# Editing a three-helix minibinder against a sesame DnaJ homolog

The starting design is a 76-residue minibinder modelled against a mostly helical surface of DnaJ homolog subfamily C GRV2-like isoform X1, from Sesamum indicum. The target sequence may be just one domain of that protein.

Target: MVADSSGLLILLQLLHSSPSCREGALHVLYALASTPELAWAAAKHGGLVFILEVLLPIQEEIPLQQRAAAASLLGKLVGQTMHGPRVAISLARFLPDFLVSVIRDGPGEAVVIALEQTTKLLN

Starting design: SSKKLIDKAVEFLEKVAKNSSKLIKDFSDEELDEIIKNAKKGKKQAKKDPDLSDGESYKKMADAFDKIIEEARKRQ

Modelled complex:
Amino acid sequence: MVADSSGLLILLQLLHSSPSCREGALHVLYALASTPELAWAAAKHGGLVFILEVLLPIQEEIPLQQRAAAASLLGKLVGQTMHGPRVAISLARFLPDFLVSVIRDGPGEAVVIALEQTTKLLN
Amino acid sequence: SSKKLIDKAVEFLEKVAKNSSKLIKDFSDEELDEIIKNAKKGKKQAKKDPDLSDGESYKKMADAFDKIIEEARKRQ
Repeated sequence: MVADSSGLLILLQLLHSSPSCREGALHVLYALASTPELAWAAAKHGGLVFILEVLLPIQEEIPLQQRAAAASLLGKLVGQTMHGPRVAISLARFLPDFLVSVIRDGPGEAVVIALEQTTKLLN
Repeated sequence: SSKKLIDKAVEFLEKVAKNSSKLIKDFSDEELDEIIKNAKKGKKQAKKDPDLSDGESYKKMADAFDKIIEEARKRQ
């Protein structure tokens, strides 16, 4: 765990607070994702799940802009040289669970966009 | 309809599987054990939903997870 682990958990939790808190948290997480160790720490804290729930909102409507920001954040995490492979494999593991939920109640179009962007980064 | 979604998820998983040897080249034995465990869990999740388990889509997803497991075991 990095020294900022409590701060990272708070940021991830803010993704599921008010729309303005979510917007701020997405921007901060995107900036932090430029630092490979912090990006991996966020992902390990269940960050992939928190971010996927913004991208694939099962129970609340989230603006397309914020869902696109979550997709960009996932792409940045997958694209890292140092820890991107671990993120990609973890994301592959979680996708079946999220697909079941999205098929039932979720926004299929947003999921398609996210998968397309993430897949491009695995080239 | 959920077909486009399922097709894109299958495409992603197949690409992860195709690249798995490269993706895992620097992983520790402990990380490889976790990948095997998680890939098995991913297969189990893919089998749970009738829409995912209808044969073709599940088979492709299961094959992708099996490839990830195979590559992790080779690495060990």

Binder helix 1 lays Leu5, Ala9 and Phe12 along a largely hydrophobic stretch of the target, while Lys8 pairs with target Glu116. Loop residue Phe27 sits by target Pro85, Arg86 and Ile89. Helix 2 and the following loop run past target Arg93, Pro96 and Val100, and helix 3 contributes Phe65.

Every structure and binding effect here is computed, with nothing measured. Each design is compared with the parent sequence, the best one up to that point.

## Ser2Thr and Leu13Phe

What happens when two helix 1 side chains grow? Ser2Thr with Leu13Phe underperforms in silico. In the parent sequence, Ser2 touches target Ile103 and Leu13 touches target Ala92. The new design has no reliable pose, so crowding by the ring is only a guess, and neither edit can be singled out.

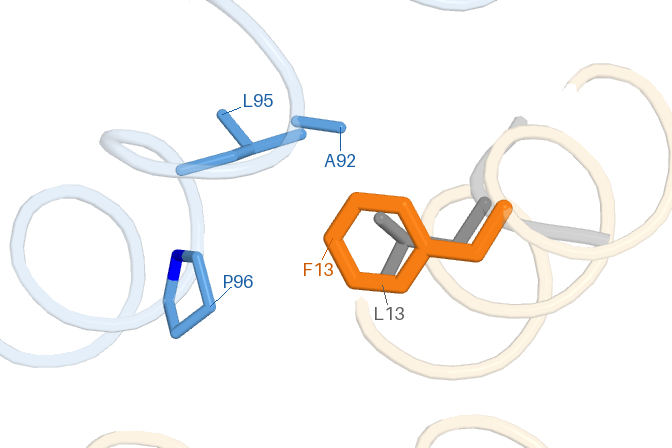
Leu13Phe near target Ala92, Leu95 and Pro96, with the old side chain gray, the new one orange and the target blue. Here and below, any dashes link polar atoms that lie close in one sampled model; some don't hold up in repeat predictions, and the text doesn't count them.

## Asp49Val

How does valine compare with aspartate in the loop after helix 2? Asp49Val comes out far ahead in the prediction and enters the parent sequence. Asp49 lies against target Val100, whereas Val49 reaches target Pro96 and Leu99. Binder Pro50 now meets target Ile103, and binder Lys41 no longer holds its charge close to target Arg93. Taking a carboxylate off a greasy patch probably helps, since charges are costly to shield from water.

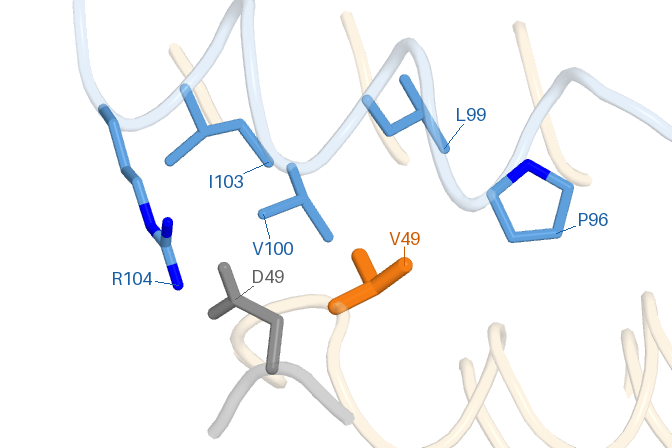
Asp49Val with target Pro96, Leu99, Val100 and Ile103.

## Phe12Met

What does methionine do midway along helix 1? Phe12Met is predicted to be harmful. Phe12 nestles among target Leu91, Ala92, Leu115, Thr118, Thr119 and Leu122. Methionine keeps much of this and adds Leu95, but gives up Ala92 and Thr119. A flexible chain likely fills the pocket less well than a broad, rigid ring.

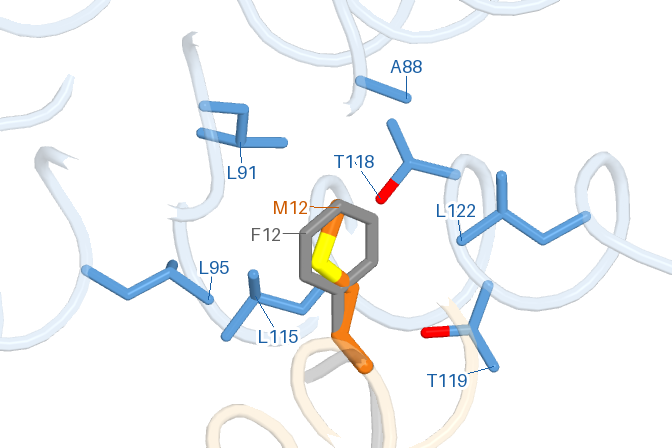
Phe12Met among target Leu91, Leu95, Leu115, Thr118 and Leu122.

## Lys8Arg and Phe27Asn

What about a different base in helix 1 and an amide in the first loop? Lys8Arg plus Phe27Asn comes out far behind in the prediction. Arg8 lies along target Val112, Leu115 and Glu116 without lysine's salt bridge to Glu116. Asn27 makes no lasting contact, where phenylalanine covers target Pro85, Arg86 and Ile89. Either loss could matter.

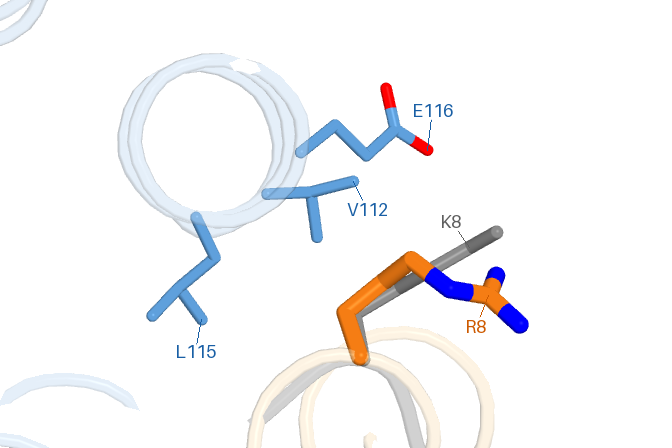
Lys8Arg beside target Val112, Leu115 and Glu116.

## Ser2Leu and Phe12Gln

How does helix 1 respond to a greasier tip and a more polar middle? Ser2Leu with Phe12Gln underperforms badly in silico. Leu2 touches target Ile103 just as serine does, but Gln12 retains only Thr119 from the ring's pocket. Binder Leu5 also leaves target Leu99 and Val111. Glutamine is the likelier cause, though it is not tested alone.

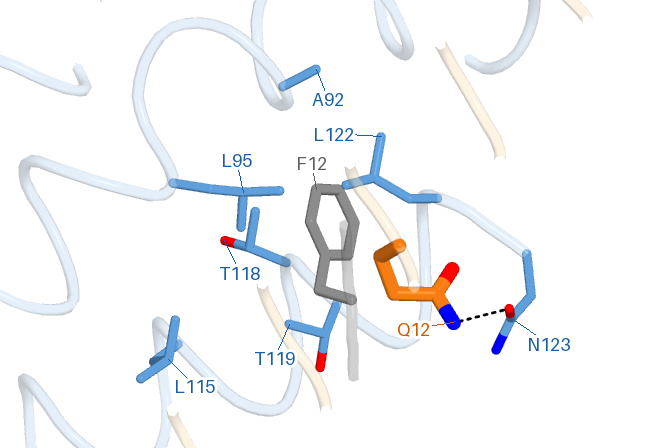
Phe12Gln with target Ala92, Leu115, Thr118, Thr119 and Leu122.

## Val16Gly, Phe27Ile and Pro50Met

What follows from editing helix 1 and both loops? Together, Val16Gly, Phe27Ile and Pro50Met are predicted to be very harmful. In the parent sequence, Val16 meets target Ala92 and Leu122, Phe27 covers the Pro85 patch, and Pro50 touches target Ile103. No dependable pose emerges. Glycine removes a side chain and tends to loosen helices, but its share of the result is unknown.

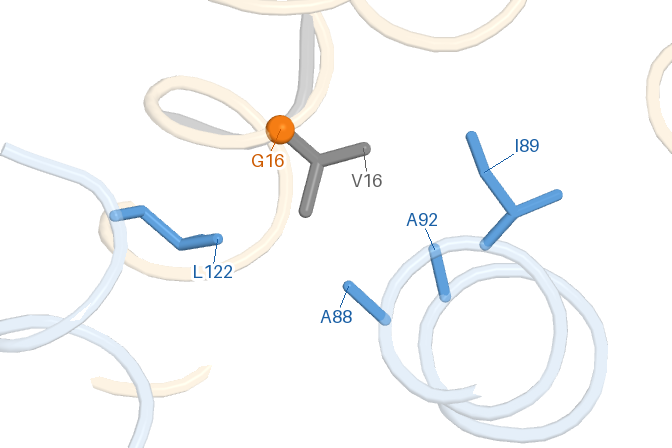
Val16Gly laid onto the parent sequence's pose, near target Ala88, Ile89, Ala92 and Leu122.

## Phe12Pro

How does proline fare at position 12? Phe12Pro falls far behind in the prediction. It touches only target Leu95, leaving the ring's former partners. Along the same helix, Leu5, Ala9 and Leu13 lose target Leu99, Leu95 and Ala92, respectively. Proline cannot donate a backbone hydrogen bond, so it probably distorts the helix as well as emptying the pocket.

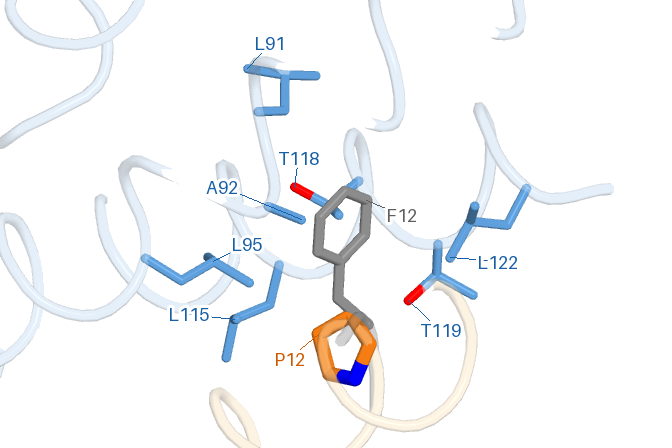
Phe12Pro with target Leu91, Ala92, Leu95, Leu115 and Thr118.

## Glu11Lys and Asp51Glu

What do a charge reversal in helix 1 and a longer loop acid bring? Glu11Lys with Asp51Glu outperforms in silico, and both edits are kept. Lys11 only grazes target Thr119, which Glu11 rests against. Glu51 reaches target Ile103, where Asp51 has no stable contact, while binder Pro50 lets go of Ile103. The extra reach may help, but the two effects cannot be separated.

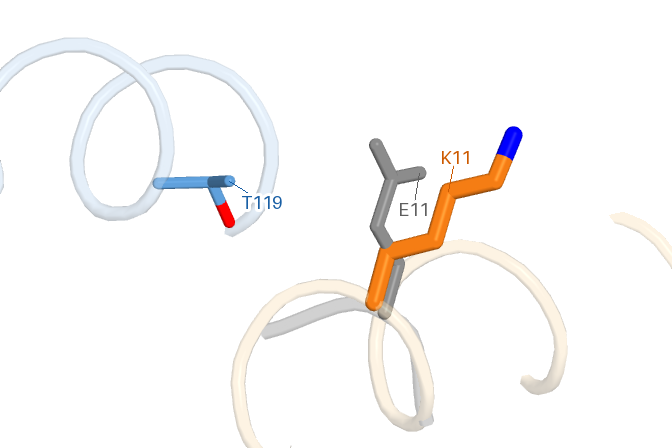
Glu11Lys beside target Thr119.

## Lys8Ala

What if position 8 is trimmed to a methyl group? Lys8Ala comes out behind in the prediction. Alanine touches target Val112 and Leu115, but lysine's packing and salt bridge with Glu116 are gone. Binder Lys15 also loses a hydrogen bond to the backbone of target Thr119. Lysine seems useful for both its greasy stem and its charged tip.

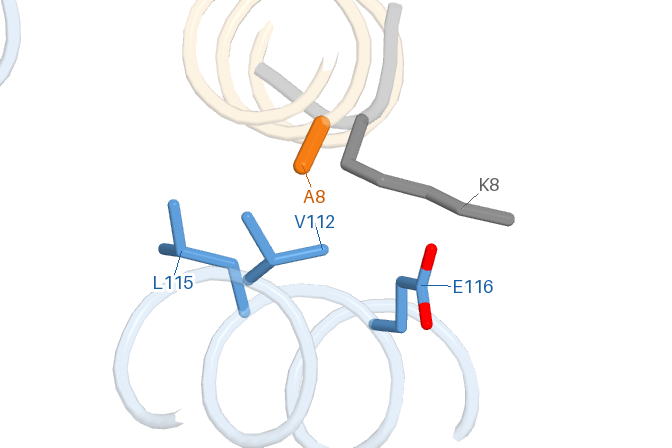
Lys8Ala with target Val112, Leu115 and Glu116.

## Phe27Tyr

What difference does a hydroxyl make on the loop ring? Phe27Tyr is predicted to be strongly harmful. Tyrosine keeps target Arg86 but loses Pro85 and Ile89, and binder Glu31 loses its salt bridge to target Lys44. The hydroxyl may need room or water that this spot cannot offer, pulling the ring off its hydrophobic partners.

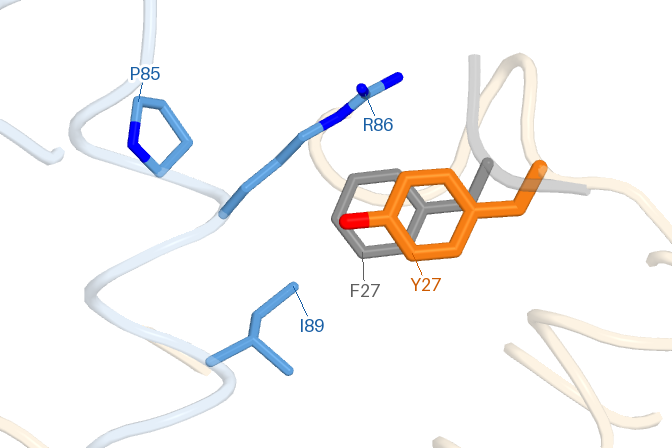
Phe27Tyr by target Pro85, Arg86 and Ile89.

## Phe12Gln, Leu23Ile and Ala46Glu

How do two polar residues and a leucine isomer behave together? Phe12Gln, Leu23Ile and Ala46Glu underperform by a wide margin in silico. The parent sequence has Phe12 in its pocket, Leu23 against target Pro85 and Leu122, and Ala46 on target Pro96. The new design cannot be placed with confidence. Losing the ring fits earlier results, but all three edits alter hydrophobic contacts.

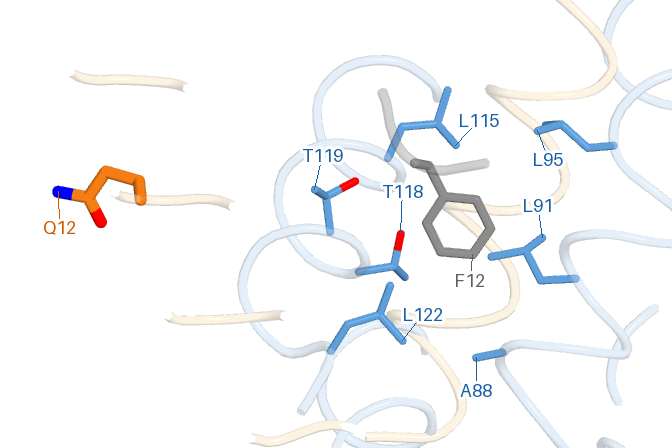
Phe12Gln overlaid on the parent sequence's pose, among target Leu91, Leu95, Leu115 and Thr118.

## Asn19Gln

What does an extra methylene do at position 19 in helix 1? Asn19Gln lands far behind in the prediction. Asparagine just brushes target Asn123, and glutamine brushes Leu122 and Asn123. Elsewhere, binder Glu31 parts from target Lys44. The local contacts do not explain so large a drop.

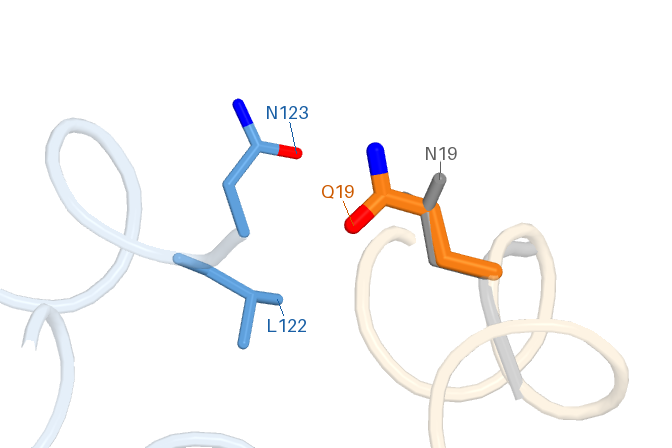
Asn19Gln near target Leu122 and Asn123.

## Gly42Ser, Gln45Glu and Val49Ser

How does a more polar helix 2 and loop perform? Gly42Ser, Gln45Glu and Val49Ser are jointly predicted to be helpful, and all three join the parent sequence. Where glycine only skims target Pro96, Ser42 packs against it and hydrogen-bonds to the backbone of target Arg93.

Glu45 loses glutamine's Pro96 contact and hydrogen bond to target Asp97, leaving two acids close together. Ser49 gives up valine's packing and only grazes target Val100. However, binder Leu52 now reaches Pro96, and Glu51 forms a salt bridge with target Arg104. These gains plausibly outweigh the losses, though no single edit can take the credit.

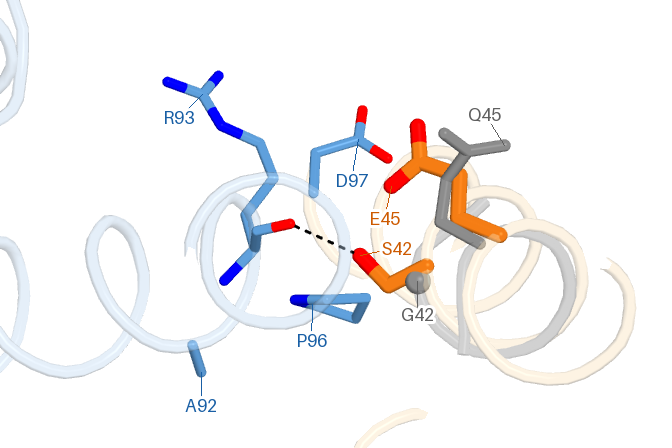
Gln45Glu and Gly42Ser with target Arg93, Pro96 and Asp97.

## Lys4Arg and Phe12His

What about arginine early in helix 1 and a different ring at position 12? Lys4Arg with Phe12His underperforms heavily in silico. Position 4 stays at the fringe, near target Val112. His12 gains a hydrogen bond to target Thr119 but loses Ala88, Leu91 and Ala92. That bond probably cannot repay the lost packing, although arginine may also contribute.

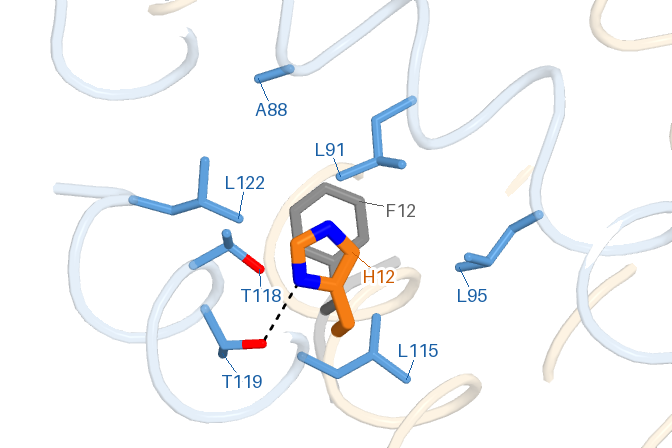
Phe12His among target Ala88, Leu91, Leu115, Thr118 and Thr119.

## Lys11Ser, Glu31Leu and Ser49Ala

What happens with two fewer charges and one fewer loop hydroxyl? Lys11Ser, Glu31Leu and Ser49Ala come out far behind in the prediction. In the parent sequence, Lys11 and Ser49 hardly meet the target, while Glu31 forms salt bridges with target Lys44 and Arg86. Leucine cannot make these, so it is the main suspect, but there is no trustworthy pose to check.

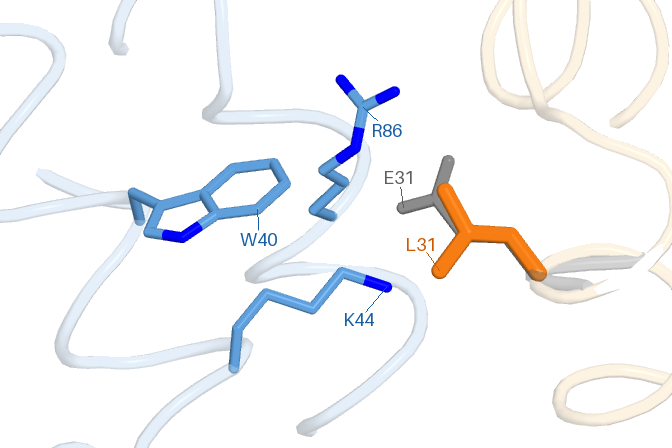
Glu31Leu placed on the parent sequence's pose, beside target Trp40, Lys44 and Arg86.

## Ala9Asp, Leu23Ile and Ala46Asn

How do polar replacements for two alanines combine with isoleucine at position 23? Ala9Asp, Leu23Ile and Ala46Asn are predicted to be highly harmful, and the pose is left uncertain. In the parent sequence, Ala9 sits against target Leu95 and Leu99, an unpromising place for a charge. Leu23 and Ala46 also make hydrophobic contacts, so the cause may be shared.

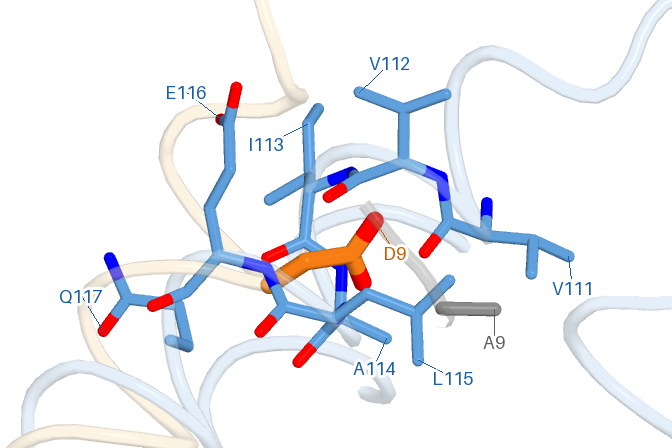
Ala9Asp superimposed on the parent sequence's pose, with target Val111, Val112, Leu115 and Glu116.

## The final design

The best design overall carries Glu11Lys, Gly42Ser, Gln45Glu, Asp49Ser and Asp51Glu. It comes out far ahead of the start in the prediction, with a confidently modelled interface.

Final design: SSKKLIDKAVKFLEKVAKNSSKLIKDFSDEELDEIIKNAKKSKKEAKKSPELSDGESYKKMADAFDKIIEEARKRQ

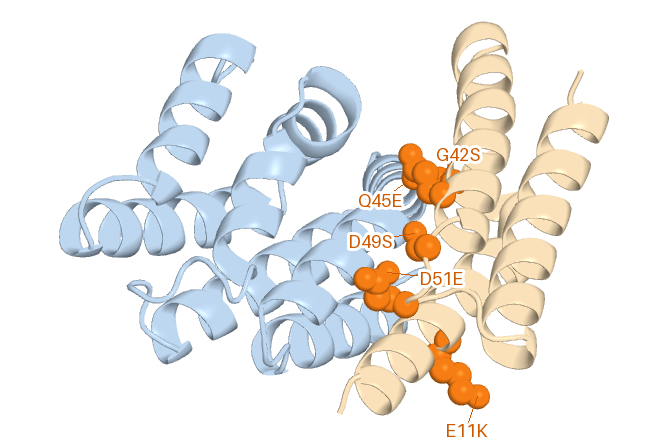
The final complex, with the target pale blue, the binder pale orange and side chains that differ from the start as orange spheres.

## What this target wants

The predictions favor a hydrophobic helix 1 face, with binder Leu5, Ala9 and Leu13 flanking Phe12 in the pocket by target Leu91, Ala92 and Leu115. They also favor Phe27 over target Pro85 and Ile89. Every design that replaces either phenylalanine falls behind, even with methionine at 12 or tyrosine at 27.

Around these, the favored design pairs opposite charges: binder Lys8 with target Glu116, Glu31 with target Lys44 and Arg86, and Glu51 with target Arg104. Only Lys8 is tested alone. Near target Pro96, binder Ser42, Ala46, Leu52 and Phe65 supply the packing, and position 49 appears to prefer a small uncharged residue to aspartate.

The predictions argue against proline at 12, alanine at 8 and, for unclear reasons, glutamine at 19. Combined edits also suggest avoiding polar side chains at 9, 12 and 46.